The starting design is a 120-residue nanobody (VHH) that sits on a mostly helical surface of its target, a CdiI immunity protein domain-containing protein from Alcaligenaceae. All structures and binding effects described here are computed, not measured.

Target sequence: MTTSYEDFVSALEYLVAIEPDPKAYDDDMDEYDRIMAPFEADIDKAHATIRAFGQQIAPQGLEHMQDVLQQLLAQQTDQKSVSIMRSKINWHWDGCGEWLG

Starting nanobody: QVKLQQSGGGLVQPGGSLRLSCAASESGIIIAEAGWYRQAPGNQRELVATITYHGSTNYADSVKGRFTISRDNAKNTVYLQMNNLEPGDTAVYYCNLKIFRGGGRLQDYWGQGTQVTVSS

In silico complex, binder last:
């Protein structure tokens, strides 16, 4: 079972879109949780996809993983998206090969 | 503001096929779930099919095996392939998109409707 680069990007785009706006949910994260509850399976799959892709490419070495990250981030025009994507990648790739999050 | 553009539909003979499309006008959105609904005159709007972001589908019993919902996330477009059409499928078909626009905000959008008429 392989995870494509396109799957990896789509998973990250999904997680960016659902990242809670602190201003909108600062006082009521219970509402955010209620909104997201129907999508728990999709959310879990997005997280698993990011982790699986890291595990898949890790044997090619740290420099390759860094190149993949740079390729992804060069495609983004929004710094909020870049920040969220870096955070998710660091979290899920921590411990994959030589990647240290 | 997201606008949904439906296309396809029309008049077809029983046993025929049609393909409906529903495209979102805006980039940078995620369609969390999509659905097709239909409404014949004098009836309530009824669910036809749904598809989740990762492709899990659900169908009304009356259309199982004849209709197929699919999506193309790159084009922000959802499709309904309708085969072996019957006169009872005659209705206005509406797409529904549940969209994340960022910040964890979920919004519902409905297409304008397209007429499907199955008649000899």
């Amino acid at each position: 079972m392989t995870t494509s680069y396109e799957d990896f990007v789509s998973a990250l785009e999904y997680l960016v879109a659902i990242e809670p706006d602190p201003k909108a949910y600062d006082d009521d994260m219970d509402e955010y949780d209620r909104i997201m509850a129907p999508f728990e399976a999709d959310i879990d799959k997005a997280h698993a996809t990011i982790r699986a892709f890291g595990q898949q490419i890790a044997p090619q070495g740290l420099e390759h993983m860094q190149d993949v990250l740079q390729q992804l981030l060069a495609q983004q025009t929004d710094q909020k998206s870049v920040s969220i994507m870096r955070s998710k990648i660091n979290w899920h790739w921590d411990g994959c090969g030589e990647w240290l999050g | 503001q997201v606008k949904l553009q439906q296309s396809g539909g029309g008049l077809v003979q029983p046993g025929g096929s049609l393909r409906l499309s529903c495209a979102a006008s805006e980039s940078g959105i995620i369609i969390a779930e999509a659905g097709w609904y239909r409404q014949a005159p004098g009836n309530q709007r009824e669910l036809v099919a749904t598809i989740t972001y990762h492709g899990s589908t659900n169908y009304a019993d009356s259309v199982k095996g004849r209709f197929t919902i699919s999506r193309d996330n790159a084009k922000n477009t959802v499709y309904l392939q309708m085969n072996n059409l019957e006169p009872g499928d005659t209705a206005v078909y509406y797409c529904n998109l549940k969209i994340f626009r960022g910040g964890g905000r979920l919004q519902d959008y409905w297409g304008q409707g397209t007429q499907v008429t199955v008649s000899s």

Residues are numbered sequentially along each chain, not by an antibody scheme. In CDR1, I30 rests against target E13, Y14 and A17, and A32 against F39. In CDR2, Y53 lies on target Y14 and hydrogen-bonds to the S10 backbone, while H54 meets D42 and K45. In CDR3, F100 and L106 cover a hydrophobic patch formed by target A17, I18, I35, M36 and F39. Between them, binder G102, G103 and G104 make backbone hydrogen bonds with target A17, E19, D21 and Y25.

Each mutation is made on the template, the best design up to that point, and compared with it.

## Design 1: R105->K

R105->K in CDR3 leaves predicted binding about the same. Arginine and lysine both only graze target A24 and Y25, so the exchange preserves a positive charge at the rim of the interface. Binder Y53 gains a hydrogen bond to target S10 without evident benefit, and the starting design remains the template.

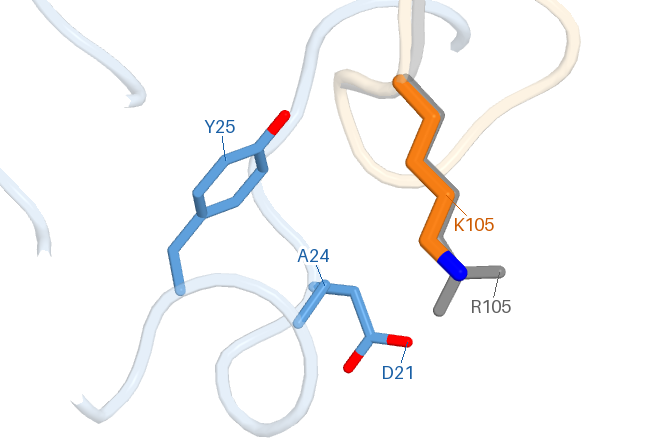
R105->K near target D21, A24 and Y25, with the old side chain in gray, the new one in orange and target residues in blue. These views use one predicted model apiece and draw its polar contacts as dashes; the description keeps to bonds found in a majority of the models.

## Design 2: G102->E

G102->E in CDR3 is predicted to weaken binding. Glycine makes a main-chain hydrogen bond with target A17, whereas glutamate loses it and only brushes K80. Although its charge complements that lysine, no salt bridge forms, so the loss appears to go uncompensated. G102 is retained.

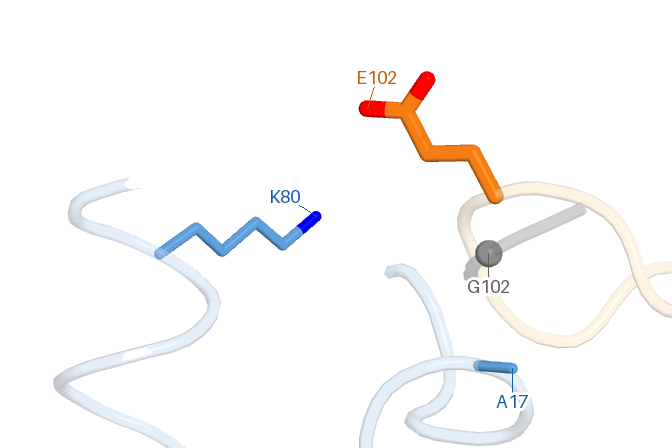
G102->E with target A17 and K80.

## Design 3: Q107->Y

With Q107->Y in CDR3, computed binding goes up. Neither residue holds a lasting contact with the target, so direct interactions do not explain the gain. Binder G103 acquires a main-chain hydrogen bond with target E19, which may reflect an indirect effect on how the loop sits. This design becomes the template.

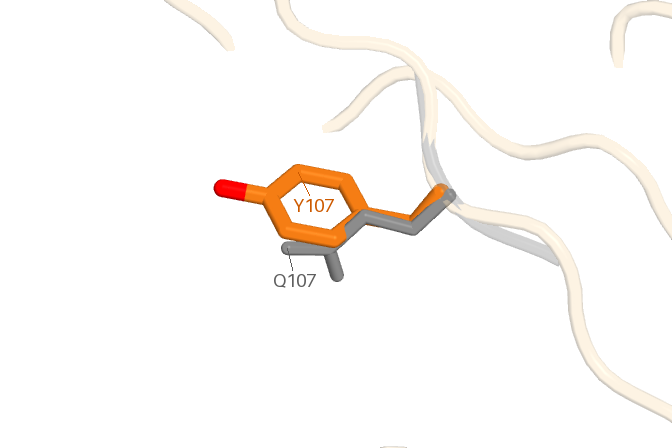
Q107->Y, with no target residue close enough to be drawn.

## Design 4: G103->N

G103->N in CDR3 gives a much poorer predicted binder and is discarded. The glycine's backbone hydrogen bonds with target E19 and D21 give way to glancing contacts with A17, E19, P20 and D21. Glycine permits close approach and backbone angles that are costly for most residues, and pairing with this target loop probably depends on that freedom.

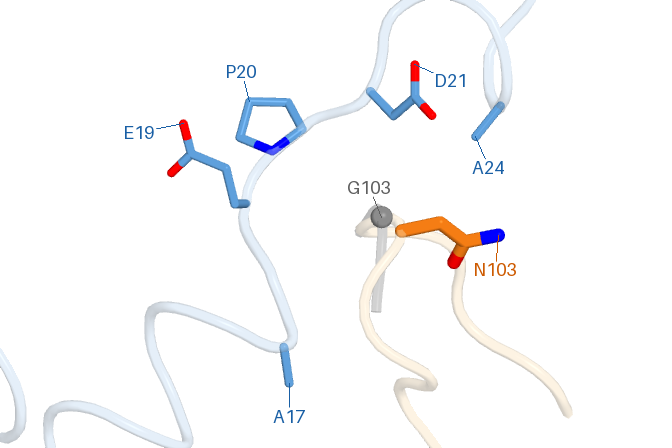
G103->N beside target A17, E19, P20, D21 and A24.

## Design 5: G104->F

G104->F, at the next CDR3 position, comes out far behind in the prediction. The glycine backbone bonds to target Y25 and to the main chain of A17 and E19. The mutant cannot be placed reliably on the target, so its contacts are unknown, but a bulky ring plausibly has no room where the chains run so close. The template is unchanged.

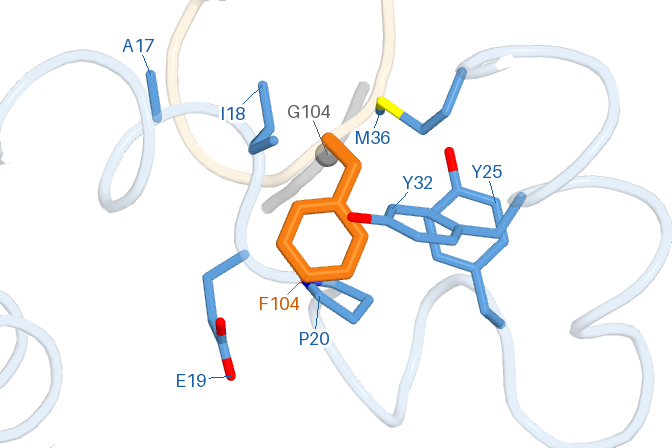
G104->F laid onto the template's pose, among target A17, I18, E19, Y25, Y32 and M36.

## Design 6: H54->Y

H54->Y in CDR2 is predicted to strengthen binding. Histidine lies against target D42 and K45 and hydrogen-bonds to D42 through both side chain and backbone. Tyrosine gives up those bonds but extends the packing to A46, while binder F100 gains contact with target I35. Broader coverage of the helix by the larger ring seems to outweigh the lost polar contacts. Y54 joins Y107 in the template.

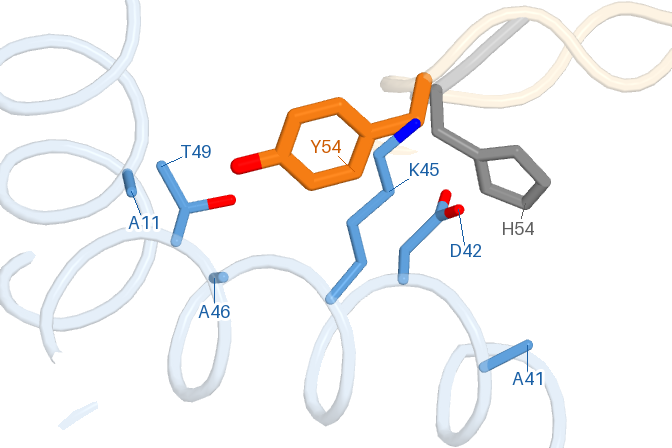
H54->Y against target D42, K45, A46 and T49.

## Design 7: Y53->G

Y53->G in CDR2 is computed to be unfavorable. The backbone hydrogen bond to target D42 survives, but removing the side chain eliminates both the packing against Y14 and the bond to the S10 backbone. Binder F100 also loses target I35. The tyrosine, which is kept, likely contributes through both its ring and its hydroxyl group.

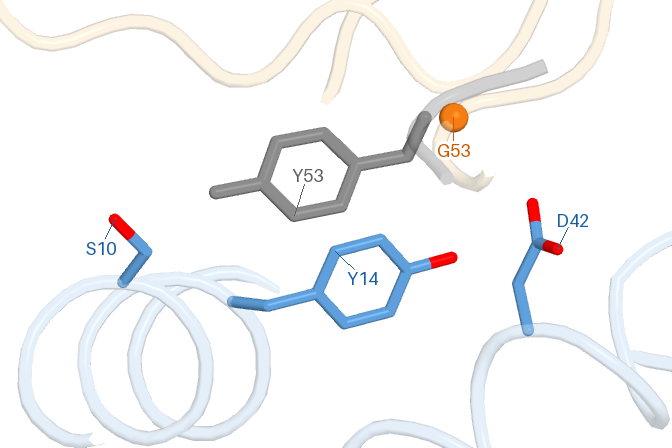
Y53->G with target S10, Y14 and D42.

## Design 8: G104->K

With G104->K, computed binding goes down sharply. Lysine contacts target A24, forms a salt bridge with D21 and keeps the backbone bond to Y25, but the main-chain bonds to A17 and E19 disappear. Binder G102 and G103 also lose their bonds to target A17 and E19, respectively, and F100 loses I35. A side chain here appears to disrupt the loop's pairing at a cost that a salt bridge cannot repay. G104 stays.

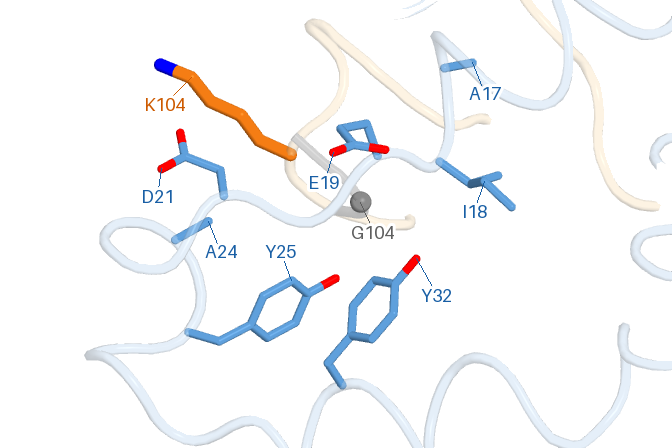
G104->K among target A17, E19, D21, A24 and Y25.

## Design 9: Y54->R

Y54->R is predicted to weaken binding greatly and is not adopted. Tyrosine covers target D42, K45 and A46, whereas the arginine variant yields no dependable pose. Arginine could in principle pair with D42, but it also brings positive charge toward K45 and replaces a rigid ring with a flexible chain. Without contacts to examine, the cause remains uncertain.

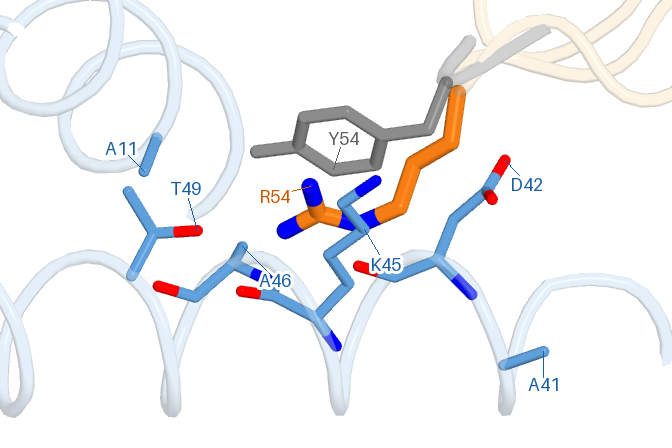
Y54->R laid onto the template's pose, near target D42, K45, A46 and T49.

## Design 10: Y54->I

Y54->I comes out behind the template in the prediction. Isoleucine still touches target D42 and K45 but no longer reaches A46. Binder Y53 loses its backbone bond to D42, and G103 trades a bond with target E19 for one with A17. Hydrophobicity alone seems insufficient, as the shorter, branched side chain covers less of the helix. Y54 is retained.

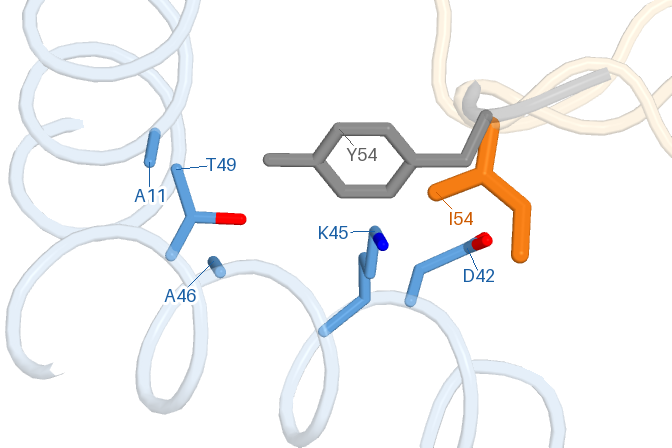
Y54->I against target D42, K45 and A46.

## Design 11: R105->K

R105->K, now on the template carrying Y54 and Y107, makes no appreciable difference to computed binding. Arginine skims target Y25, and lysine skims A24 and Y25. As in design 1, neither is engaged closely, which probably accounts for the tolerance. The template keeps R105.

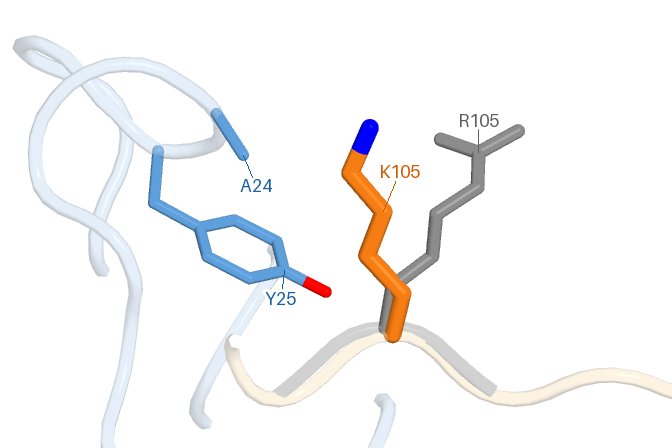
R105->K beside target A24 and Y25.

## Design 12: Y54->D

Y54->D is computed to be strongly unfavorable. The packing against target D42, K45 and A46 is lost, and a carboxylate now sits near the like-charged D42. Binder Y53 comes to rest against D42 but loses its hydrogen bonds to that residue and S10, while I30 loses target E13. Repulsion and the missing ring together probably unsettle the neighboring contacts. The mutation is dropped.

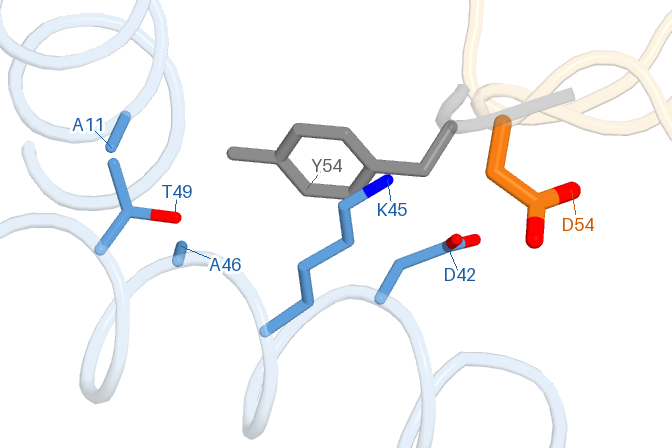
Y54->D with target A11, D42, K45, A46 and T49.

## Design 13: Y53->D

Y53->D yields a far poorer predicted binder and is not carried forward. Aspartate keeps contact with target Y14 and the backbone bond to D42, but loses the bond to S10 and places negative charge near D42. Binder I30 also parts from target E13 and A17, and F100 from A17. The penalty exceeds that of glycine, suggesting that the charge does harm beyond removal of the ring.

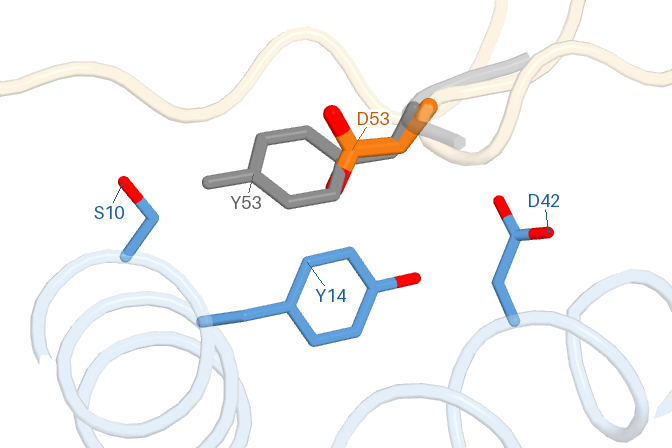
Y53->D near target S10, Y14 and D42.

## Design 14: G102->Q

G102->Q comes out about level with the template in the prediction. The main-chain bond to target A17 is replaced by a hydrogen bond to D78. Binder F100 gains target Y14 while losing A17 and I35, and G103 loses its bond to E19. The new contacts may offset the losses. Unlike glutamate in design 2, the neutral amide can donate a hydrogen bond to an aspartate, which could explain the difference. G102 remains in the template.

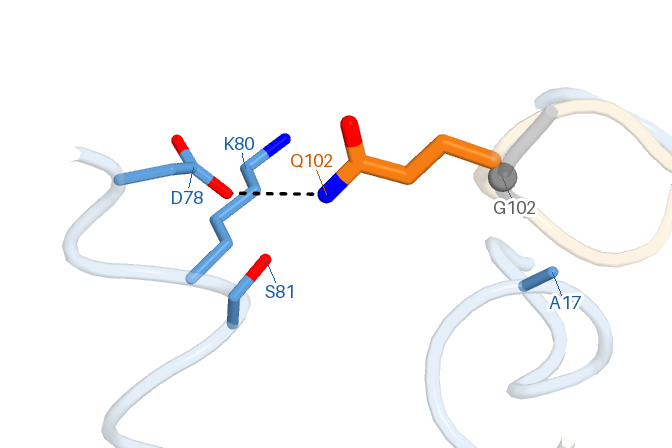
G102->Q with target A17, D78, K80 and S81.

## Design 15: Y54->E

Computed binding drops steeply with Y54->E. Glutamate keeps contact with target D42 and K45 and forms a salt bridge with K45, but it misses A46 and brings its charge close to D42. Binder Y53 loses its hydrogen bonds to target S10 and D42, and F100 loses I35. As with aspartate, an acid seems poorly suited here, even with a lysine to pair with. Y54 stays.

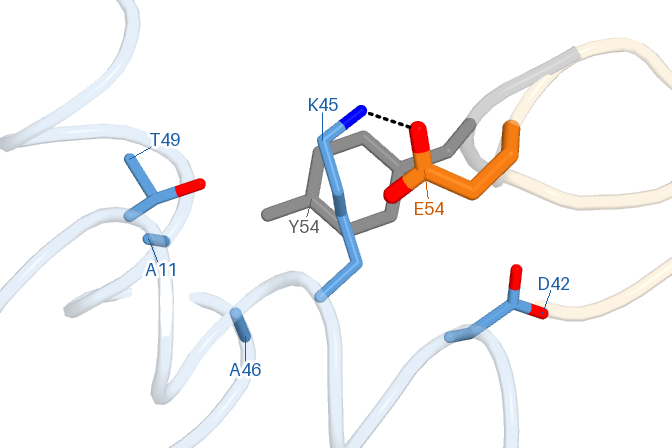
Y54->E against target D42, K45, A46 and T49.

## Design 16: T52->E

T52->E in CDR2 is computed to be roughly neutral. Threonine hydrogen-bonds to target D42, whereas glutamate loses this bond and puts a like charge nearby. Both changes would ordinarily be unfavorable, so the contacts do not explain the result. The template keeps T52.

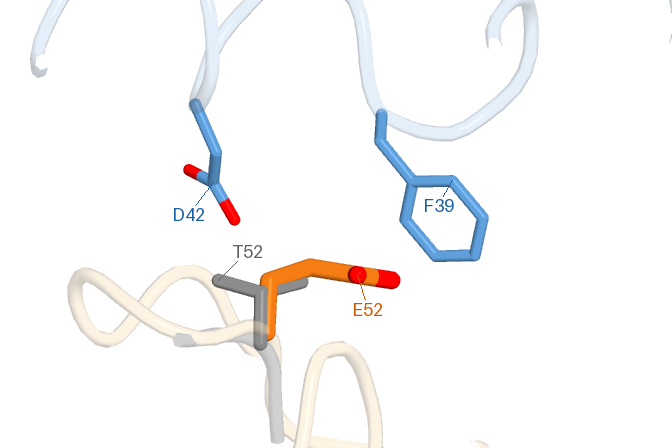
T52->E beside target F39 and D42.

## Final design

The best design overall carries H54->Y/Q107->Y and is a far better predicted binder than the starting nanobody, with a confidently modelled interface.

Final sequence: QVKLQQSGGGLVQPGGSLRLSCAASESGIIIAEAGWYRQAPGNQRELVATITYYGSTNYADSVKGRFTISRDNAKNTVYLQMNNLEPGDTAVYYCNLKIFRGGGRLYDYWGQGTQVTVSS

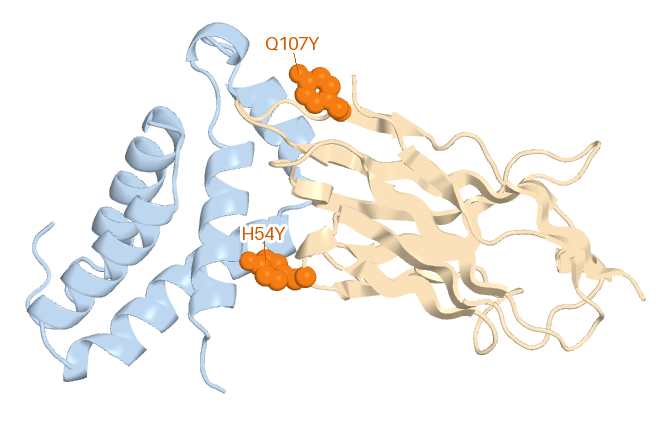
The final complex, with the target in pale blue, the binder in pale orange and the H54->Y/Q107->Y side chains as orange spheres.

## What the target wants from a binder

The predictions favor a binder that pairs its CDR3 backbone with the target's A17 to D21 segment and lays CDR2 aromatic rings on the helices. Glycine is preferred at binder positions 103 and 104, where every replacement tried is strongly unfavorable. Tyrosine is the best residue tried at 53, against target S10 and Y14, and at 54, across D42, K45 and A46. It is also favored at 107, apparently indirectly. Binder I30, A32, F100 and L106 supply hydrophobic packing in the model, although no mutation tests them.

The predictions disfavor charged residues at binder position 54, aspartate or glycine at 53, and glutamate at 102. New salt bridges do not rescue designs that lose backbone hydrogen bonds and packing. Lysine at 105, glutamine at 102 and glutamate at 52 are each tolerated, with no predicted gain in binding.